An antibody Fv against a heavy metal transport/detoxification protein

The binder covers a patch of helices, loops and a short stretch of strand on the heavy metal transport/detoxification protein of Gemmobacter aquaticus. Small nonpolar side chains and prolines make up much of this surface, with acidic residues among them. Every structure here is a prediction, and each outcome comes from scoring a modelled interface, with nothing measured.

Target: MIRFNIPDMNCGHCRASIEAALTPMPGVNALRFDIDGRMIEVEGDAPAAEIIQVLDAIGFPAKVLG

Starting design: VH: QVQLQESGPGLVKPSETLSLTCSISGVSVNSQWWSWIRQSPGKGLEWIGYIFHSRYTKYNPSLKSRLTISVDTSKNQFSLKITSVTAADTAVYYCASIKRTGGVPFAYWGQGTPVTVSS VL: EIVLTQSPATLSVSPGGRASLSCRASQSIRGHLSWYQQKPGQAPRLVIYGASRRATDISPRFSGSRSGTDFNLTISRMQSGDFAVYFCQQNYSWPLTFGQGTKLEIK

Folding the sequences together gives this model.
């Protein structure tokens, strides 16, 4: 599990866009959303840097949470 | 409904660049993950690479230094270039897409276009 | 790179019979395996994804199963349109890989 802070994720519409972008990625096996915490958890072995690039491409800059 | 159609020259000389285009209808080229896949008698089906949202690309390491996949948003197309081709690049080339909802791998395929690398 | 090994290379089945095709992954891919059917001169067609989920408009005669890294595609009551080449494909990690195929032919 890798956790990402996504400051611009503040509603359900944002969740749908992020799901559509990340679920097709190999190595993204499951997603968990905490909208109030502006955070997602990604299960799998997809590199964090690649997840950040995909999120940035759809307008959701992200940072890894330790 | 999503439809994909490959186009490009069927014959390419060795050492030249293979260049193919996939025309997309039914959805925007920026709405899905797009892939190139090829099929040859020697290697079967081989994934070439992905592009997402015109900006994110991922290439098969076996071909990585010779590949470019790009998007032309104005034409609703994405393309493949393979430089310095050899006979090993002779194959039928497919464009394909993952179904957006549910992450269904390669749910949509073009018809395929044969490319021969020969003198 | 994850290698998918399909067996047998060729399987002969009488019409109306049952086919069982095998695909083994070289490491865990969990359930991220798909099966495609390809007829001569055509693009591959998705049949099964997620190891066991049928794609849209695929007959319930097709079923997929998983045991660890071993995956099977079963086709019951074989019809003329089912004789084709079948490929497995993993969508678990980069690079994406396909099996080499099993040719399912009329006995």
């Amino acid at each position: 599990m890798i956790r990402f802070n996504i400051p611009d994720m503040n509603c359900g519409h944002c969740r749908a866009s992020i799901e559509a972008a990340l679920t097709p990625m190999p190595g993204v096996n499951a997603l968990r959303f905490d909208i109030d915490g502006r955070m997602i958890e990604v299960e799998g072995d997809a590199p964090a840097a690649e997840i950040i690039q995909v999120l940035d491409a759809i307008g959701f800059p992200a940072k890894v949470l330790g | 409904q999503v439809q994909l159609q490959e186009s490009g020259p069927g014959l390419v000389k060795p050492s030249e660049t293979l260049s193919l285009t996939c025309s997309i209808s039914g959805v925007s080229v920026n709405s899905q993950w797009w892939s190139w896949i090829r099929q040859s008698p020697g290697k079967g089906l081989e994934w070439i690479g992905y592009i997402f949202h015109s900006r994110y690309t991922k290439y098969n390491p076996s071909l990585k230094s010779r590949l470019t996949i790009s998007v032309d948003t104005s034409k609703n197309q994405f393309s493949l270039k393979i430089t310095s081709v050899t006979a090993a690049d002779t194959a039928v080339y497919y464009c394909a897409s993952i179904k957006r909802t549910g992450g269904v791998p390669f749910a949509y395929w073009g018809q395929g276009t044969p490319v021969t690398v020969s003198s | 790179e994850i290698v998918l090994t399909q067996s047998p290379a060729t399987l002969s089945v009488s019409p109306g019979g049952r086919a069982s095709l095998s695909c083994r992954a070289s490491q865990s891919i969990r359930g991220h395996l798909s099966w495609y059917q390809q007829k001569p001169g055509q693009a591959p067609r998705l049949v099964i994804y997620g190891a066991s989920r049928r794609a849209t408009d695929i007959s319930p005669r097709f079923s997929g199963s998983r045991s660890g890294t071993d995956f099977n595609l079963t086709i019951s009551r074989m019809q003329s349109g089912d004789f084709a080449v079948y490929f497995c494909q993993q969508n678990y990690s980069w690079p994406l890989t396909f099996g080499q195929g099993t040719k399912l032919e009329i006995k």

HC and LC mark the binder's heavy and light chains, each numbered sequentially. Residues without a chain label belong to the target. Each variant is built on, and compared with, the current lead.

We begin in the third HC loop, with G to I at position 102 and V to P at position 104. Neither original residue makes steady contact with the target. The variant scores far above the starting design and becomes the current lead. HC I102 packs against T23, V28 and N29, and HC P104 against P24. Covering this surface with nonpolar side chains probably helps, though the two contributions cannot be separated.

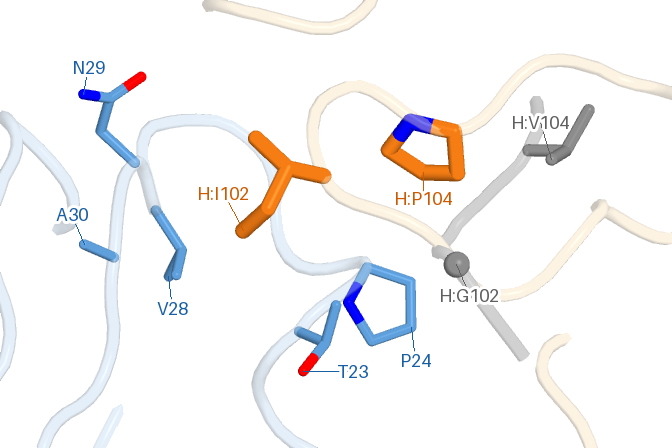
HC G to I at 102 and V to P at 104 near T23, P24, V28 and N29, with old side chains gray, new ones orange and target residues blue. Here and below, any dashes link polar atoms that lie close in one sampled model; the discussion ignores those that don't recur across predictions.

The next variant changes HC F to H at position 52, Y to L at 56 and P to N at 104, plus LC Y to F at 92. HC F52 rests on A21, V54 and I58, and HC P104 on P24. HC Y56 hydrogen-bonds to E50 and lies against Q53 and V54, while LC Y92 bonds to D45 and, backbone to backbone, to G27. The predicted loss is large, with no reliable pose. Removing hydroxyls while making nonpolar contacts polar may be responsible.

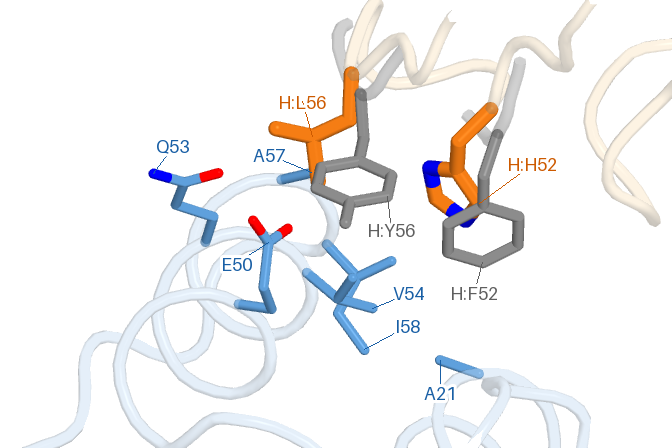
HC Y to L at 56 and F to H at 52, near A21, E50, V54 and I58.

Consider LC N to D at position 91, which grazes P24, P26 and G27, with Y to P at 92, the partner of G27 and D45. This ranks far worse, and its placement is uncertain. Proline lacks a backbone NH and restricts the loop, which could disrupt the pairing with G27.

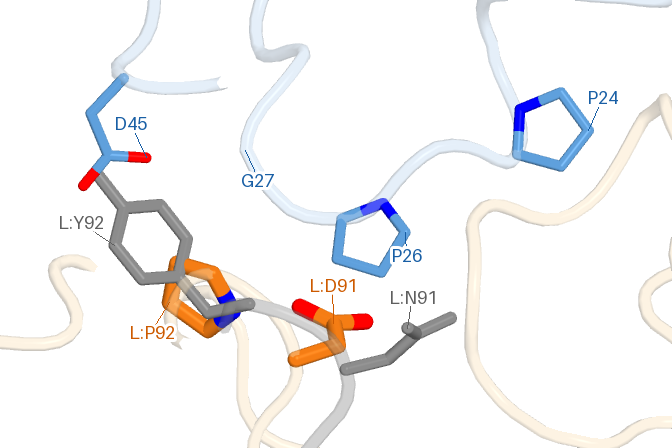
LC Y to P at 92 and N to D at 91, near P26, G27 and D45.

Now take HC H to G at position 53 and T to S at 101. The histidine bonds to the A57 backbone and packs on I58; the threonine brushes T23 and P24. The variant falls far below the lead. Neither replacement holds a steady contact, and HC I102 loses its packing too, suggesting that the effect spreads beyond the substituted sites.

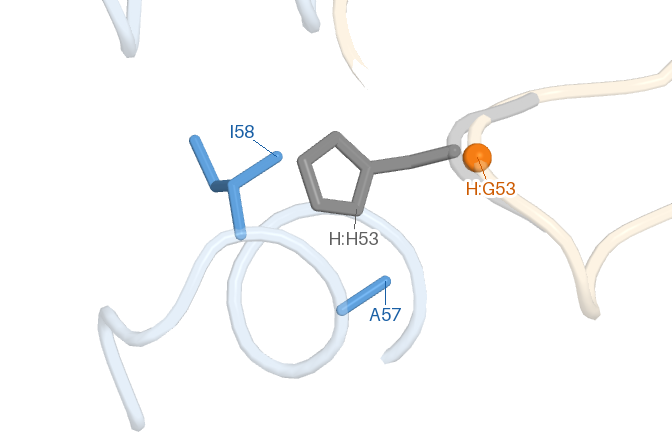
HC H to G at 53, beside A57 and I58.

Another variant pairs HC H to R at position 53, next to A57 and I58, with K to F at 58, where lysine forms a salt bridge to E50. It underperforms badly in silico, yielding no trustworthy pose. Phenylalanine cannot balance the charge of E50, and arginine may fit poorly against I58.

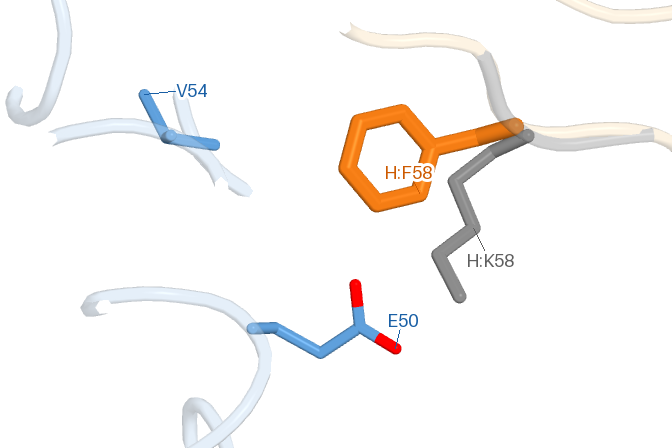
HC K to F at 58, beside E50 and V54.

Next come HC W to Y at position 33 and R to N at 100. The tryptophan bonds to the A21 backbone and covers P24, M25 and V54; the arginine only skims A20. The pair ranks better and is carried forward. HC Y33 keeps the hydrogen bond and packs on A21 and P24, and HC N100 settles against A20, although LC L96 loosens from P26. Smaller side chains may fit this helix more closely.

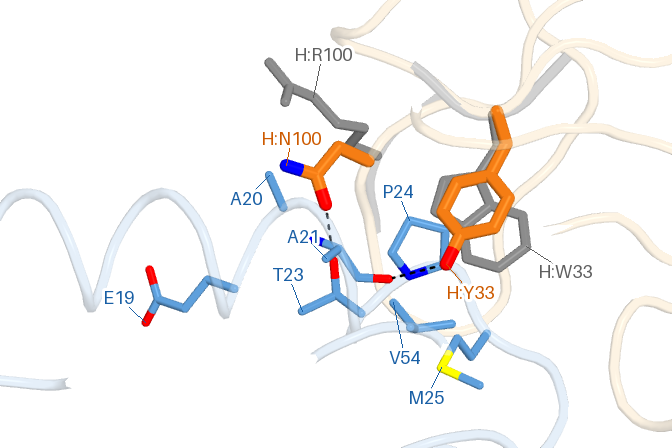
HC W to Y at 33 and R to N at 100, near A20, A21 and P24.

From this lead, try HC Y to R at position 33 and F to N at 52. Between them, these rings cover A21, P24, V54 and I58. A large predicted loss follows, with no dependable pose. Strongly polar side chains are probably poor partners for so nonpolar a patch.

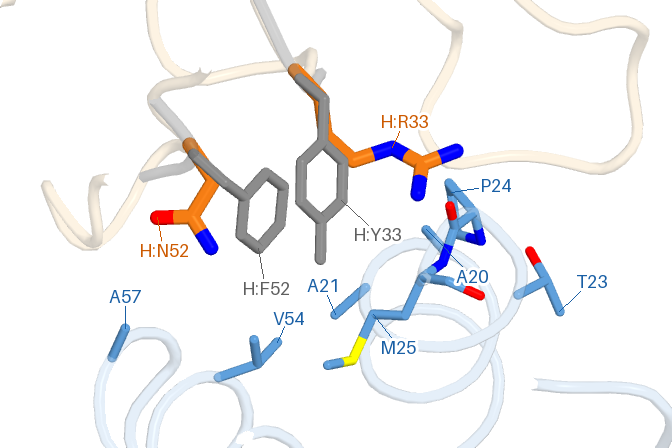
HC Y to R at 33 and F to N at 52, near A21, P24 and V54.

The following variant carries HC Y to F at position 33, Y to H at 56 and P to L at 104, with LC L to I at 96. The old residues bond to A21, bond to E50, pack on P24 and graze P26, respectively. It scores far below the lead and cannot be placed confidently. Losing the hydrogen bond to A21 is one of several possible causes.

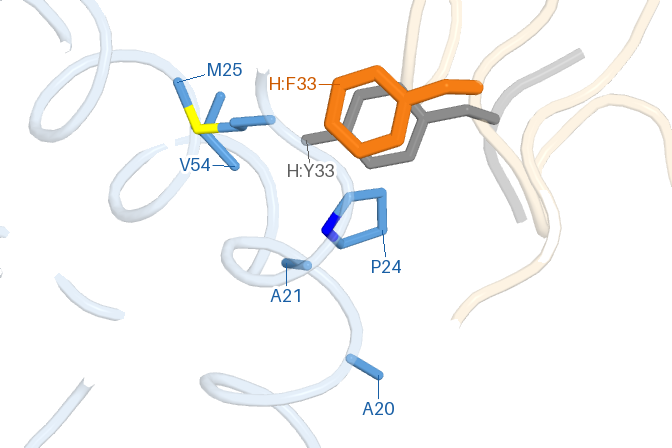
HC Y to F at 33, near A21 and P24.

Then HC Y to L at position 33, the partner of A21 and P24, joins T to Y at 101, which lightly touches T23 and P24. The ranking is far worse and the pose unresolved. Leucine cannot bond to the A21 backbone through its side chain, and the new tyrosine may crowd the interface.

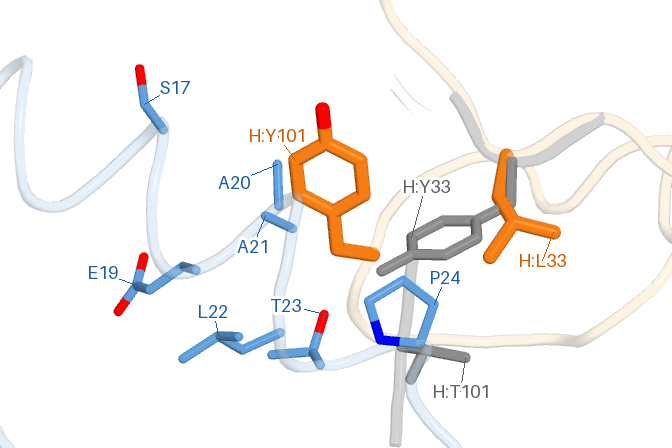
HC Y to L at 33 and T to Y at 101, near A21, T23 and P24.

On the LC, we change R to T at position 30, N to V at 91, Y to R at 92 and W to M at 94. LC R30 lies against N29, LC N91 grazes the loop around P26, LC Y92 bonds to G27 and D45, and LC W94 spans P26, P47 and E50. The variant underperforms the lead in silico. LC R92 gains a salt bridge to D45 but lacks the G27 bond, LC M94 keeps only P26, LC V91 skims it, and LC T30 has no steady partner. The new charge pair apparently cannot offset these losses.

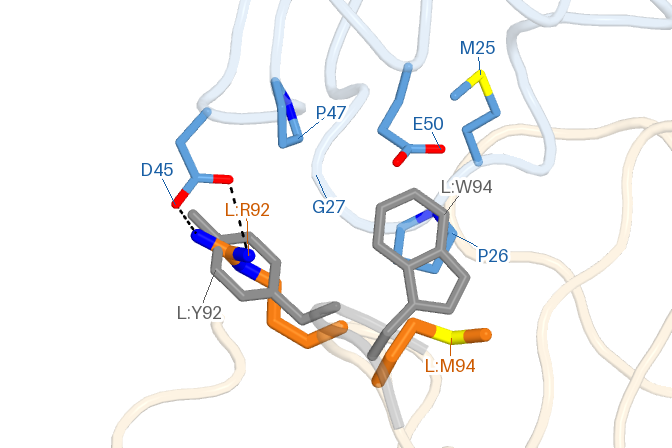
LC Y to R at 92 and W to M at 94, near P26, G27, D45 and E50.

Back on the HC, Y to F at position 56 removes the hydroxyl facing E50, and I to G at 102 removes the side chain covering T23, V28 and N29. The predicted loss is large, and no credible pose emerges. Either the hydrogen bond or the packing could account for it.

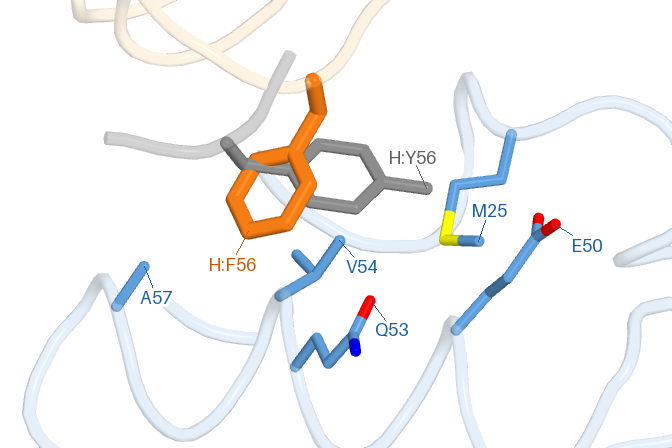
HC Y to F at 56, near E50, Q53 and V54.

Now consider HC Y to F at position 50, which brushes P26, and F to L at 52, which sits on A21, V54 and I58. This ranks far worse. HC F50 has no steady contact and HC L52 scarcely reaches its partners. HC I98 picks up P24, but LC Y92 and LC W94 lose some packing. Leucine seems too small to replace the ring.

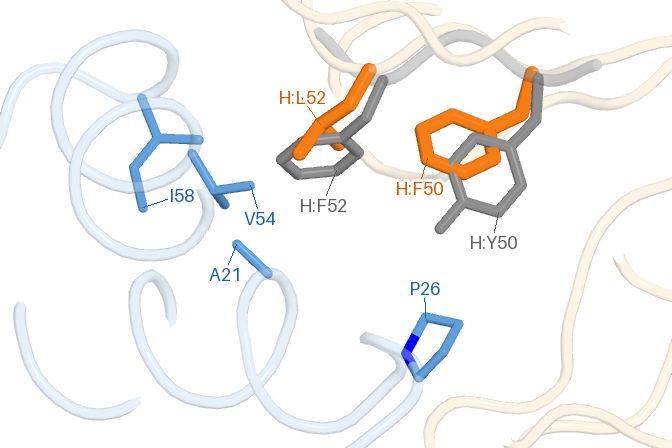
HC F to L at 52 and Y to F at 50, near A21, P26, V54 and I58.

Another set comprises HC T to I at position 57, T to S at 101 and A to E at 107, with LC G to N at 31. Only HC T101 touches the target, lightly, at T23 and P24. The variant outperforms the lead in silico and replaces it. The contacts are essentially unchanged and do not explain the gain. Serine at HC 101 is evidently tolerated here, which points toward HC G53 in the earlier loss.

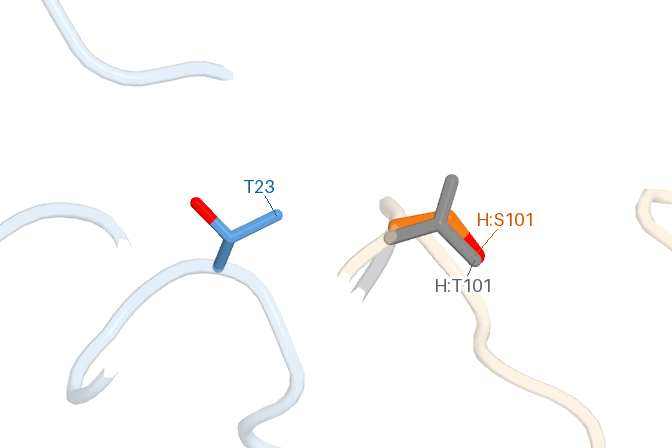
HC T to S at 101, beside T23.

Next, HC Y to K at position 56, the partner of E50, accompanies LC Y to P at 92, the partner of G27 and D45. The variant scores far below the lead, without a reliable pose. Lysine might pair with E50, but it offers no ring for Q53 and V54, and proline may again distort the LC loop.

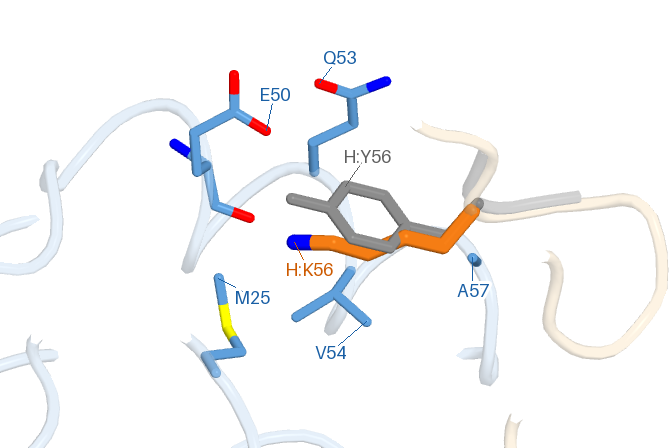
HC Y to K at 56, near E50, Q53 and V54.

Take LC H to Y at position 32, which hydrogen-bonds to N29, and Y to K at 92, which bonds to G27 and D45. The ranking is about level, so the lead stays. LC Y32 still bonds to N29, while LC K92 keeps the G27 backbone bond and forms a salt bridge with D45. Preserving these interactions seems to matter more than residue identity.

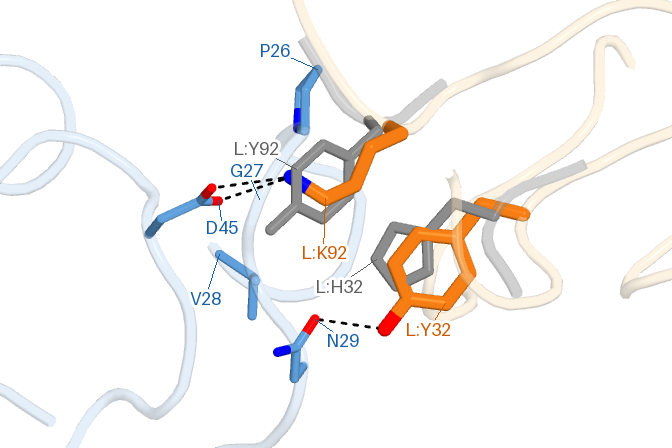
LC Y to K at 92 and H to Y at 32, near G27, N29 and D45.

Compare LC R to Q at position 30 with H to F at 32 in the same variant. In the current lead, the arginine packs on N29 and pairs with D45, and the histidine bonds to N29. The result is a large predicted loss and an uncertain pose. Glutamine lacks the charge and phenylalanine the polar group, so both interactions are probably forfeited.

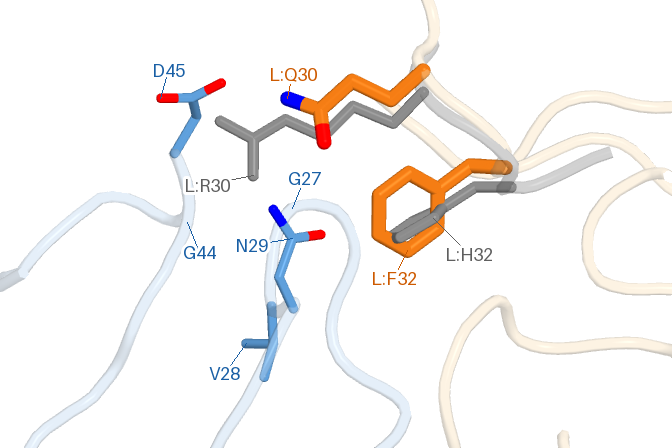
LC H to F at 32 and R to Q at 30, near N29 and D45.

We turn to LC Y to F at position 92, bonded to G27 and D45, and L to W at 96, which grazes P26. The variant ranks worse. LC W96 and HC Y50 now pack on P26, but LC F92 only brushes G27 and N29, and LC H32 loses its bond to N29. Extra bulk may shift the interface at the expense of hydrogen bonds.

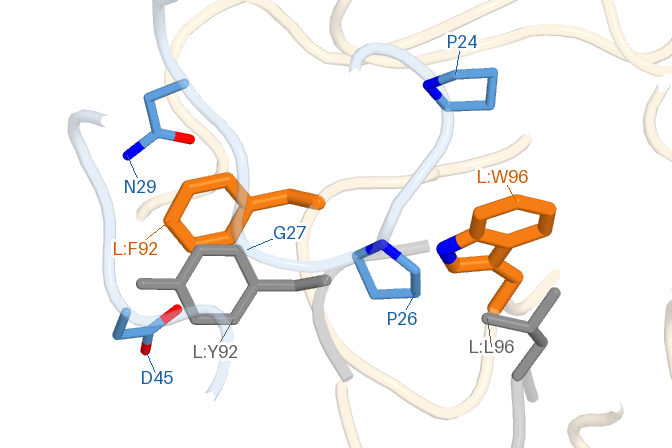
LC Y to F at 92 and L to W at 96, near P26, G27 and D45.

The best design overall ranks far above the start and has a confidently predicted interface. It carries HC Y33, I57, N100, S101, I102, P104 and E107, with LC N31.

Final design: VH: QVQLQESGPGLVKPSETLSLTCSISGVSVNSQYWSWIRQSPGKGLEWIGYIFHSRYIKYNPSLKSRLTISVDTSKNQFSLKITSVTAADTAVYYCASIKNSIGPPFEYWGQGTPVTVSS VL: EIVLTQSPATLSVSPGGRASLSCRASQSIRNHLSWYQQKPGQAPRLVIYGASRRATDISPRFSGSRSGTDFNLTISRMQSGDFAVYFCQQNYSWPLTFGQGTKLEIK

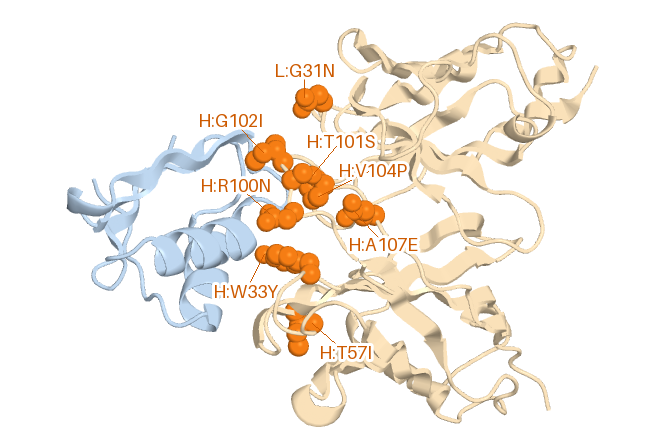
The final complex, with the target pale blue, the binder pale orange and side chains that differ from the start as orange spheres.

Because substitutions came in groups, the preferences at single positions remain inferences. The predictions favor nonpolar cover over the target's nonpolar surface: HC F52 on A21, V54 and I58, HC I102 on T23, V28 and N29, HC P104 on P24, and LC W94 on P26. They also favor rings that can hydrogen-bond, with HC Y33 at the A21 backbone, HC Y56 at E50, and histidine or tyrosine at LC 32 facing N29. HC H53 is best left against I58.

The acidic residues are met by positive charges: HC R55 at D56, HC K58 at E50 and LC R30 at D45. LC 92 should keep its backbone bond to G27 and offer D45 a partner, as tyrosine and lysine do. The predictions discourage proline there, smaller or polar residues at HC 52, and phenylalanine wherever a side-chain hydrogen bond or salt bridge is in use.